Target, a bacterial HTH cro/C1-type domain-containing protein: MITELNNKQQSKADKELAAYRLRQARIDAGYPTANHASVSFGWSIKTYLQHEEAKRPFNAETALKYSKAFKVSSVWLLGGNADV

Starting binder, an antibody Fv: VH: QVQLVQSGAEVKKPGASVKVSCKASGYTFTSGAINWVRQAPGQGLEWMGNIWVYYGDTNYNEKFKNRVTMTRDTSTSTVYMELSSLRSEDTAVYYCARRRGGGLLYWGQGTLVTVSS VL: DIVMTQSPDSLAVSLGERATINCKSSQSLDFIDVDGSYLTWYQQKPGQPPKLLIYWSSTRASGVPDRFSGSGSGTDFTLTISSLQAEDVAVYYCQNLKSPSLTFGGGTKVEIK

Co-folded model of the target and the binder:
Amino acid sequence: MITELNNKQQSKADKELAAYRLRQARIDAGYPTANHASVSFGWSIKTYLQHEEAKRPFNAETALKYSKAFKVSSVWLLGGNADV
Amino acid sequence: QVQLVQSGAEVKKPGASVKVSCKASGYTFTSGAINWVRQAPGQGLEWMGNIWVYYGDTNYNEKFKNRVTMTRDTSTSTVYMELSSLRSEDTAVYYCARRRGGGLLYWGQGTLVTVSS
Amino acid sequence: DIVMTQSPDSLAVSLGERATINCKSSQSLDFIDVDGSYLTWYQQKPGQPPKLLIYWSSTRASGVPDRFSGSGSGTDFTLTISSLQAEDVAVYYCQNLKSPSLTFGGGTKVEIK
């Protein structure tokens, strides 16, 4: 019970950090809005906004997609510590 | 917080090369691009190129494409700009700058490179 | 490459008066889906690196006084200093941020008349 609650709290914090980093990476890559990025790369804007607004977590495969688009570490996007 | 600290001034002869360093701190080094901008004495700003630190992708101003190389070393949080086949008109202050959003928000202090015989 | 042309090369303005600086791009810098453009303004004082003033044509950077404003769209852009102060004596640059070449305008020197 406590371990499951801690895991849920950690997962929520990871999702929020990932969303924050995703938004910052998008803006720094030259995409002023989520729609601009989604149109440019052919993504679903609804799905992208769910990720950027922390309404839904994204997995490693999706993080790699965003990593290539915004030229940042996919591990860092997911809330990890990029080794630098 | 965010700092870009560049290597010291250099004096070079025509035909030589110069490699200017830019050490970054206060942010995740691999999160974005570092740009290089130069300014000859009494002249305007001239964009030389940039490097996207994580993948190492570079974009160069066509004017410098055959003479400039931008690299990074993630272990030291440092980017480098190397300019070869130096000429007297390459005498300038060379800046590194970090892009945030719609502009170059954080700038290094500049590195004077003087090319003279 | 996108060519950026600033005018005038220099201008002298009395304290408290309005200074107007123009920048023209060889191609549209507009965003594809919202209002805004890939056009950025910098201020540079002697011996210092440039300071970011305005980005996306009209958004003031943090800490930039309200007397600085940016406007324009397409290929024509304006930086306005509504009431010139002594500390505003500087060279001002526009920059295109529409990939891949992020070229600068030639600069505009602003002086007190």

The site spanned target helices and loops. CDR-H1 and CDR-H2 met the stretch from Ser67 to Trp76, CDR-H3 reached Gln24 and Asp28, and the light chain covered Ile27 and Gly30 to His36. Binder residues are marked VH or VL and numbered sequentially along each chain; unmarked residues belong to the target. All structures and outcomes here were predicted by a model, so real binding may differ.

## Candidate 1

The substitutions were VH Ser31 to Ile, VH Asp57 to Ser, VL Phe31 to Leu and VL Ile32 to Ser. The old residues had, respectively, touched Trp76, formed a salt bridge with Lys71, and rested against Pro32 and His36. The candidate ranked far below the starting design, which remained the current lead. No reliable complex emerged, leaving the cause unclear.

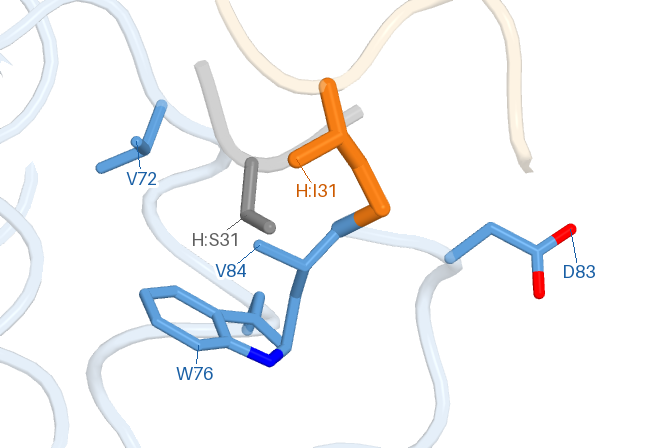
VH Ser31 (gray) to Ile (orange), with target Val72, Trp76, Asp83 and Val84 (blue). Only one of the repeated predictions is pictured each time, with dashes for its possible hydrogen bonds; only those that persist from model to model count as bonds in the text.

## Candidate 2

VH Gly32 to Leu and VH Tyr54 to Gly changed residues beside Val72, the tyrosine also covering Ser73. VH Gly101 to Arg altered a backbone hydrogen-bond partner of Asp28, and VL Trp56 to Ile replaced a ring lying on Ile27 and Pro32. Predicted binding was severely impaired, with no dependable pose. Losing two aromatic surfaces while enlarging two glycines may have spoiled the fit.

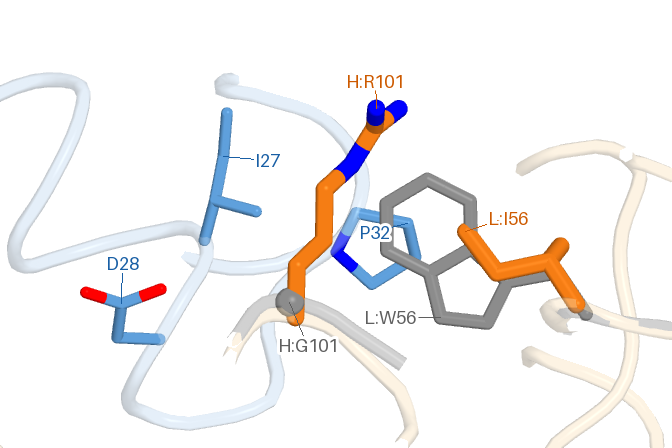
VH Gly101 to Arg and VL Trp56 to Ile, overlaid on the earlier pose near Ile27, Asp28 and Pro32.

## Candidate 3

VH Thr30 to Ile came with VL Phe31 to Val. The threonine had grazed Lys71, Val72 and Ala82, while the phenylalanine lay against Pro32. This pair ranked much lower. VH Ile30 contacted Ser73 and Ala82, and VL Val31 still reached Pro32. Aromatic rings stack well on proline, so valine may have been a poorer partner, though the lost threonine hydroxyl could also have mattered.

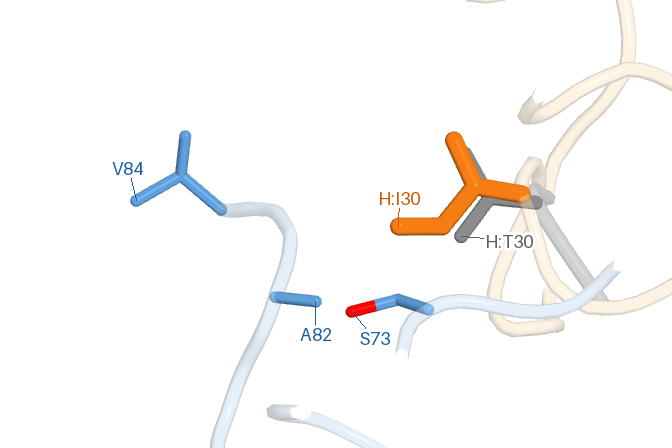
VH Thr30 to Ile, with Ser73, Ala82 and Val84.

## Candidate 4

VH Tyr54, against Val72 and Ser73, became His, and VL Ile32, against His36, became Ser. The candidate ranked higher and became the current lead. VH His54 kept both contacts, while VL Ser32 only brushed His36 and VL Tyr38 stopped packing against it. New hydrogen bonds joined the VH Phe29 backbone to Asp83 and the VH Thr30 backbone to that of Ser73. The smaller ring perhaps let CDR-H1 settle closer, but neither substitution was tested alone.

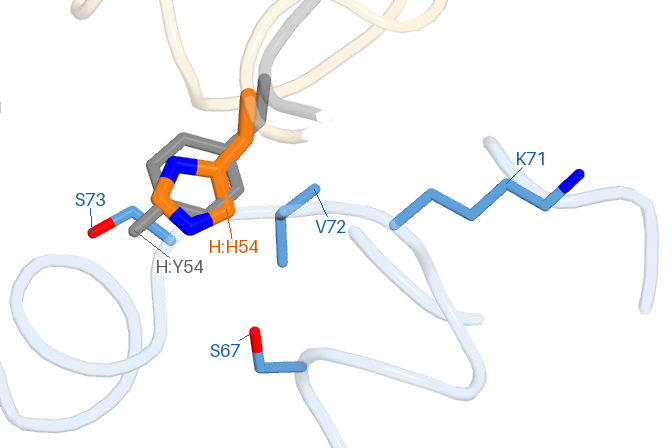
VH Tyr54 to His, with Ser67, Lys71, Val72 and Ser73.

## Candidate 5

This candidate combined VH Gly32 to Trp, at the edge of Val72, with VL Phe31 to Val and VL Trp56 to Ile. Both VL rings had contacted Pro32, the tryptophan also reaching Ile27. It ranked far below the current lead, and the model could not place it confidently. Stripping two rings from Pro32, or crowding the glycine position, could have been responsible.

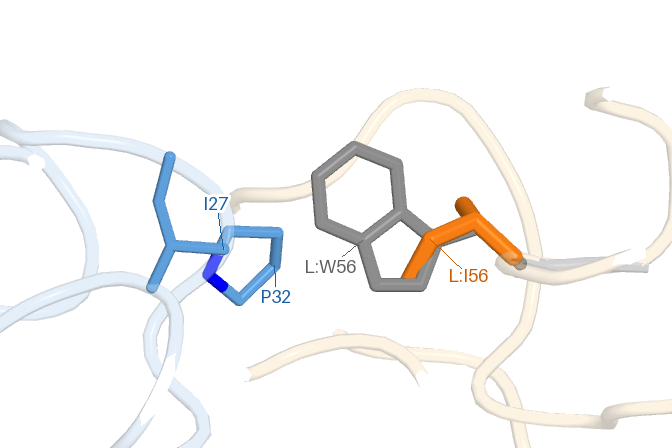
VL Trp56 to Ile, overlaid on the earlier pose beside Ile27 and Pro32.

## Candidate 6

VH Tyr27 to Asn and VH Phe29 to Leu changed a light contact and a backbone hydrogen bond with Asp83. VL Ser32 to Thr lay at the fringe of His36. VH Tyr55 to Asn replaced a residue that hydrogen-bonded to Ser67 and lay across Ser67, Lys68 and Lys71. Together they were predicted to impair binding sharply, and gave no trustworthy pose. One suspect was VH Asn55, probably too short to span that surface.

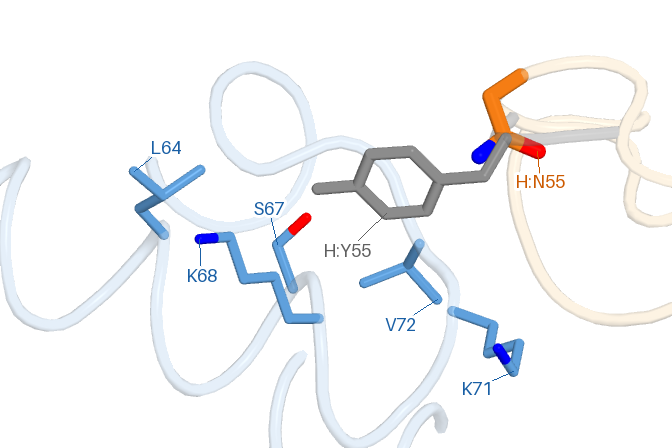
VH Tyr55 to Asn, with Leu64, Ser67, Lys68, Lys71 and Val72.

## Candidate 7

The substitutions were VH Thr30 to Val, VH Tyr55 to Phe and VL Asp33 to Glu. The old residues had hydrogen-bonded to Ser73 and Asp83, to Ser67, and to Thr33 and Asn35, respectively. The ranking fell steeply. All those bonds vanished: VH Val30 rested on Trp76 and Ala82, VH Phe55 kept only Lys71, and VL Glu33 met Val39. Packing apparently could not replace polar contacts that depended on hydroxyl groups and side-chain length.

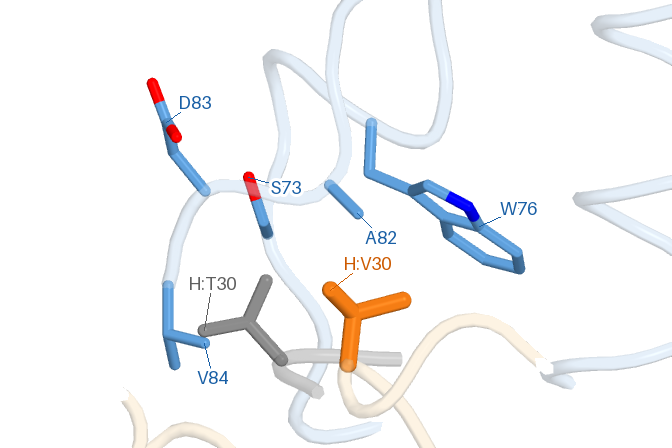
VH Thr30 to Val, with Ser73, Trp76, Ala82, Asp83 and Val84.

## Candidate 8

VH Gly32, skimming Val72, became Asp, and VH Gly101, whose backbone bonded to Asp28, became Pro. The result ranked much lower and lacked a credible pose. Proline has no backbone NH to donate to a carboxylate, which offered one explanation. Burying a charge at VH position 32 offered another.

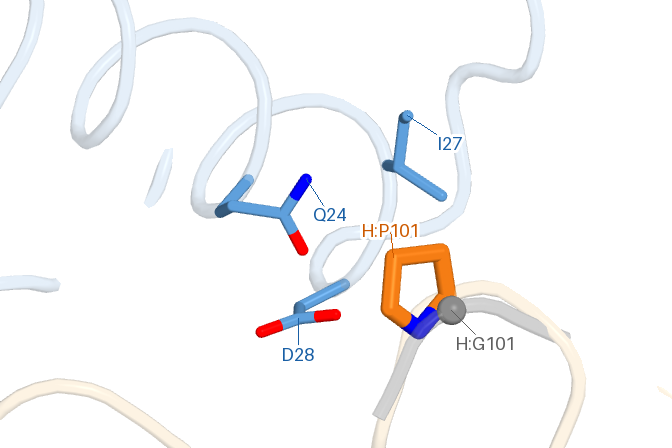
VH Gly101 to Pro, overlaid on the earlier pose near Gln24, Ile27 and Asp28.

## Candidate 9

VH Val53 to Pro accompanied VL Ser99 to Gly, VL Ser101 to Asn and VL Leu102 to His. None of the old residues touched the target consistently. The candidate ranked about level with the current lead and was not carried forward. The new residues also stayed clear of the target, probably explaining the indifference, although VH Arg100 gained a hydrogen bond to Tyr20.

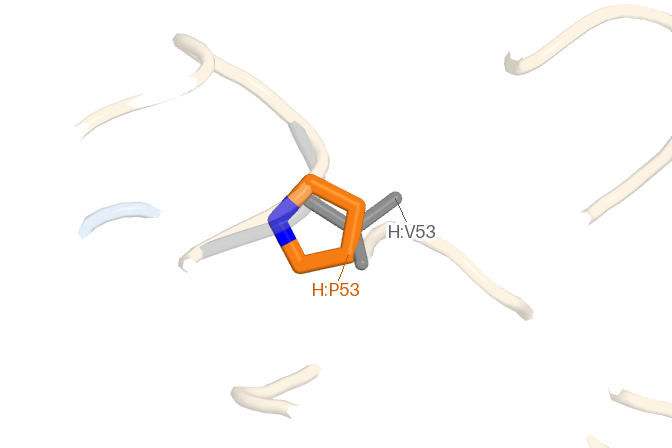
VH Val53 to Pro, with no target residue close enough to draw.

## Candidate 10

VL Ser32 to Ile, beside His36, joined VL Leu97 to Met and VL Pro100 to Ile, both without steady target contact. VL Tyr38 to Phe changed a residue that covered Pro32 and hydrogen-bonded to His36 and the Gly30 backbone. A large loss of binding was predicted, and the pose was uncertain. The missing hydroxyl was a plausible cause, as was a reshaped CDR-L3.

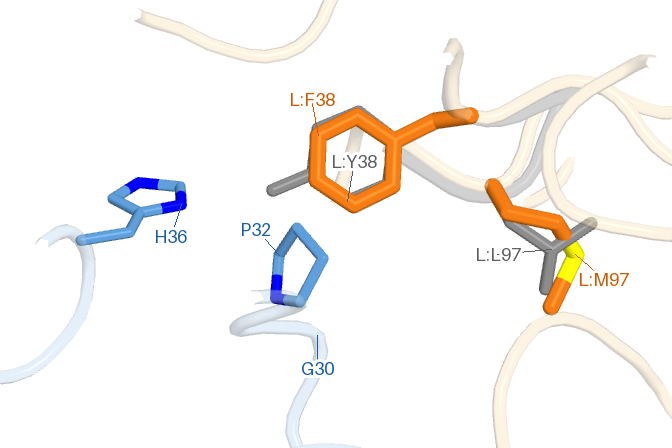
VL Tyr38 to Phe and VL Leu97 to Met, overlaid on the earlier pose with Gly30, Pro32 and His36.

## Candidate 11

VH Thr30 to Ser and VH Tyr55 to Phe altered the partners of Ser73, Asp83 and Ser67. VH Asp57 to Asn changed a now marginal contact with Lys71, and VH Arg99 to Lys a hydrogen bond to the Asp28 backbone. Conservative as these looked, the candidate ranked far lower, with no convincing complex. As in candidate 7, losing the VH Tyr55 hydroxyl may have contributed.

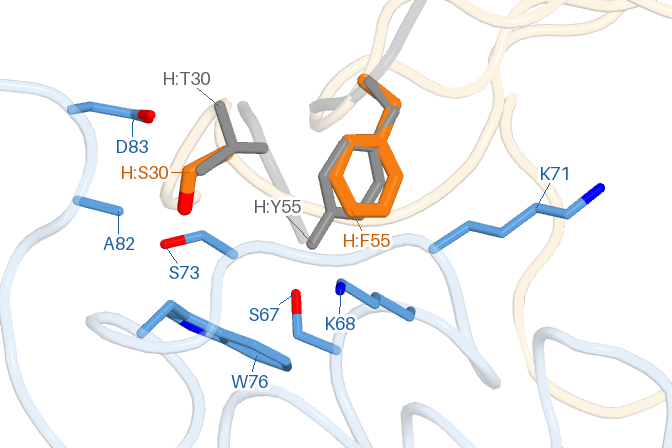
VH Tyr55 to Phe and VH Thr30 to Ser, overlaid on the earlier pose with Ser67, Lys71, Ser73 and Asp83.

## Candidate 12

VH Thr28 to Ile and VH Phe29 to Arg changed residues contacting Trp76 and Asp83. VH Arg100 to Phe replaced a hydrogen bond to Gln24 and a salt bridge with Asp28, while VL Ser32 to Arg lay near His36. The combination ranked lower. VH Arg29 formed a salt bridge with Asp83 and VL Arg32 leaned on His36, but VH Phe100 merely rested on Gln24, VH Ile28 left Trp76, and VH Thr30 lost its Ser73 bond. The losses seemingly outweighed the gains.

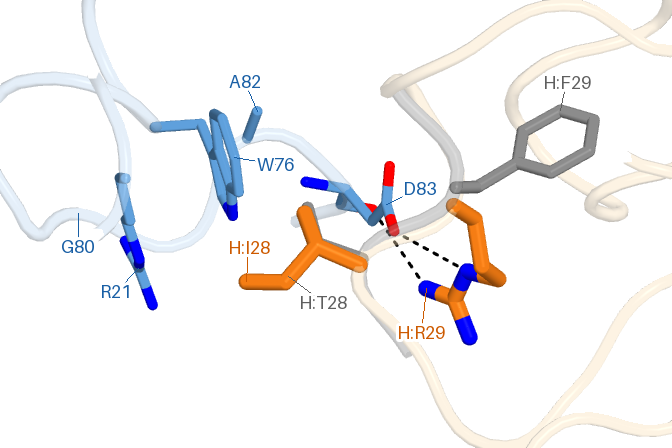
VH Phe29 to Arg and VH Thr28 to Ile, with Arg21, Trp76, Ala82 and Asp83.

## Candidate 13

VH Phe29, backbone-bonded to Asp83, became Leu. VH Val53 to Pro and VL Leu97 to Met changed residues without lasting target contact. The set was predicted to improve binding and became the current lead. VH Pro53 now touched Val84, VH His54 bonded to the Val84 backbone, and VH Ser31 bonded to Asp28. VH Leu29 lost the Asp83 bond, and VH Thr30 its bond to Ser73. Since VH Pro53 had made no contact in candidate 9, its grip on the target's tail probably depended on the accompanying substitutions.

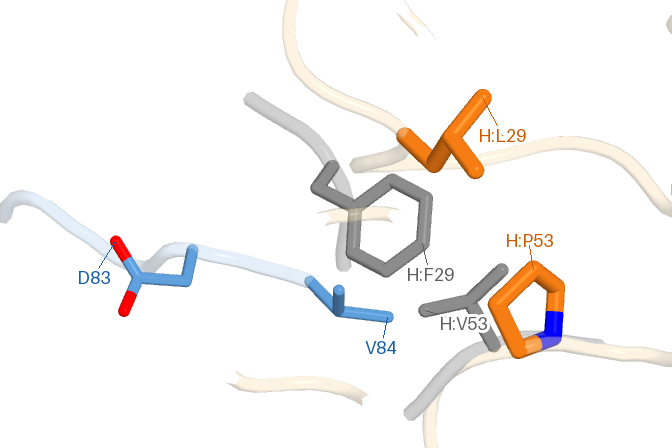
VH Phe29 to Leu and VH Val53 to Pro, with Asp83 and Val84.

## Candidate 14

VH Leu29, grazing Asp83 and Val84, reverted to Phe. VL Val34 to Glu changed a contact with Thr33, and VL Tyr38 to Phe again altered the partner of Gly30, Pro32 and His36. This candidate ranked far beneath the current lead. VH Phe29 regained the Asp83 bond, but VH His54 lost its bond to Val84. VL Glu34 still met Thr33, while VL Phe38 kept only Pro32. The lost tyrosine hydrogen bonds were a likely cost, though not an isolated one.

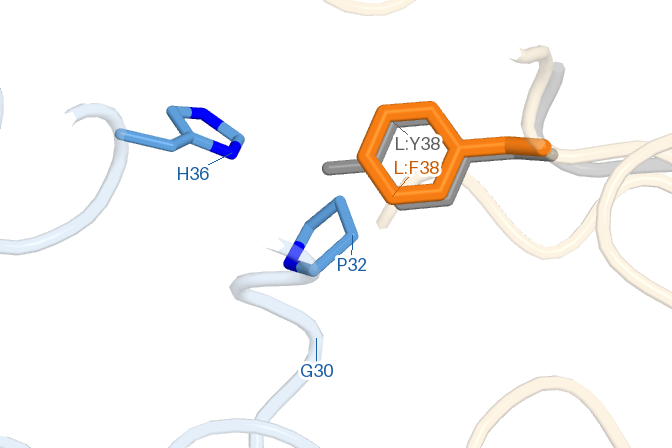
VL Tyr38 to Phe, with Gly30, Pro32 and His36.

## Candidate 15

VH Gly56 to Ala and VL Leu102 to His changed residues without steady target contact. VH Arg99 to His altered a faint contact with Asp28 and Gly30, and VH Gly101 to Ile the backbone partner of Asp28. The candidate ranked higher, becoming the current lead. VH Ile101 kept the backbone bond and added packing against Ile27, while VH His99 only brushed Asp28. CDR-H1 recovered its backbone bonds to Asp83 and Ser73. Unlike proline, isoleucine retained its NH, and unlike arginine it offered a compact hydrophobic surface. That may explain the gain, though the other substitutions could share the credit.

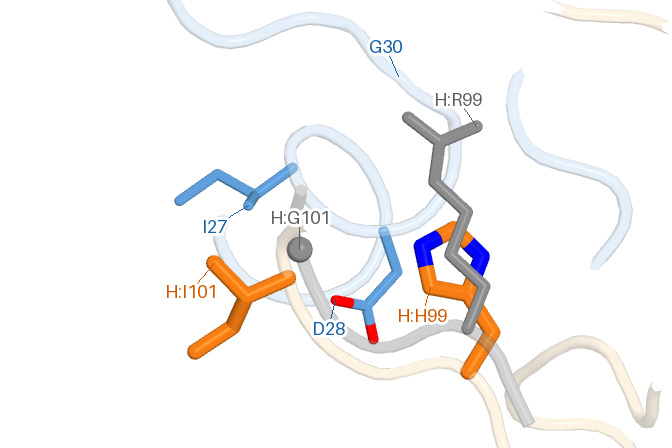
VH Gly101 to Ile and VH Arg99 to His, with Ile27, Asp28 and Gly30.

## The resulting design

Candidate 15 was the best overall: VH: QVQLVQSGAEVKKPGASVKVSCKASGYTLTSGAINWVRQAPGQGLEWMGNIWPHYADTNYNEKFKNRVTMTRDTSTSTVYMELSSLRSEDTAVYYCARHRIGGLLYWGQGTLVTVSS VL: DIVMTQSPDSLAVSLGERATINCKSSQSLDFSDVDGSYLTWYQQKPGQPPKLLIYWSSTRASGVPDRFSGSGSGTDFTLTISSLQAEDVAVYYCQNMKSPSHTFGGGTKVEIK

It carried the substitutions of candidates 4, 13 and 15, ranked far above the start, and had a confidently predicted interface.

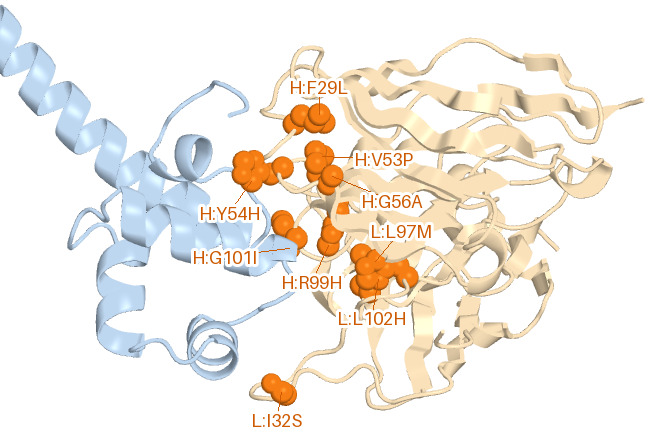
The whole complex, with the target pale blue, the binder pale orange and side chains differing from the start as orange spheres.

## What the target wanted

The predictions favored a hydrophobic side chain with a free backbone NH at VH 101, serving Ile27 and Asp28, beside a positive VH Arg100 for Asp28. They favored aromatic cover from VL Phe31 on Pro32, VL Trp56 on Ile27 and VH Trp52 on Ala29 and Lys71. Tyrosines at VH 55 and VL 38 supplied both packing and hydrogen bonds, to Ser67 and the Gly30 backbone respectively, while VL Asp33 bonded to Thr33. Around Ser73, Asp83 and Val84, the preferred arrangement was a compact polar ring at VH 54, with Leu29, Thr30 and Pro53 in VH.

The predictions argued against removing those tyrosine hydroxyls, shrinking the VL rings, replacing VH Thr30, enlarging VH Gly32 or putting proline at VH 101. Every substitution was tested alongside others, so these preferences remained inferences.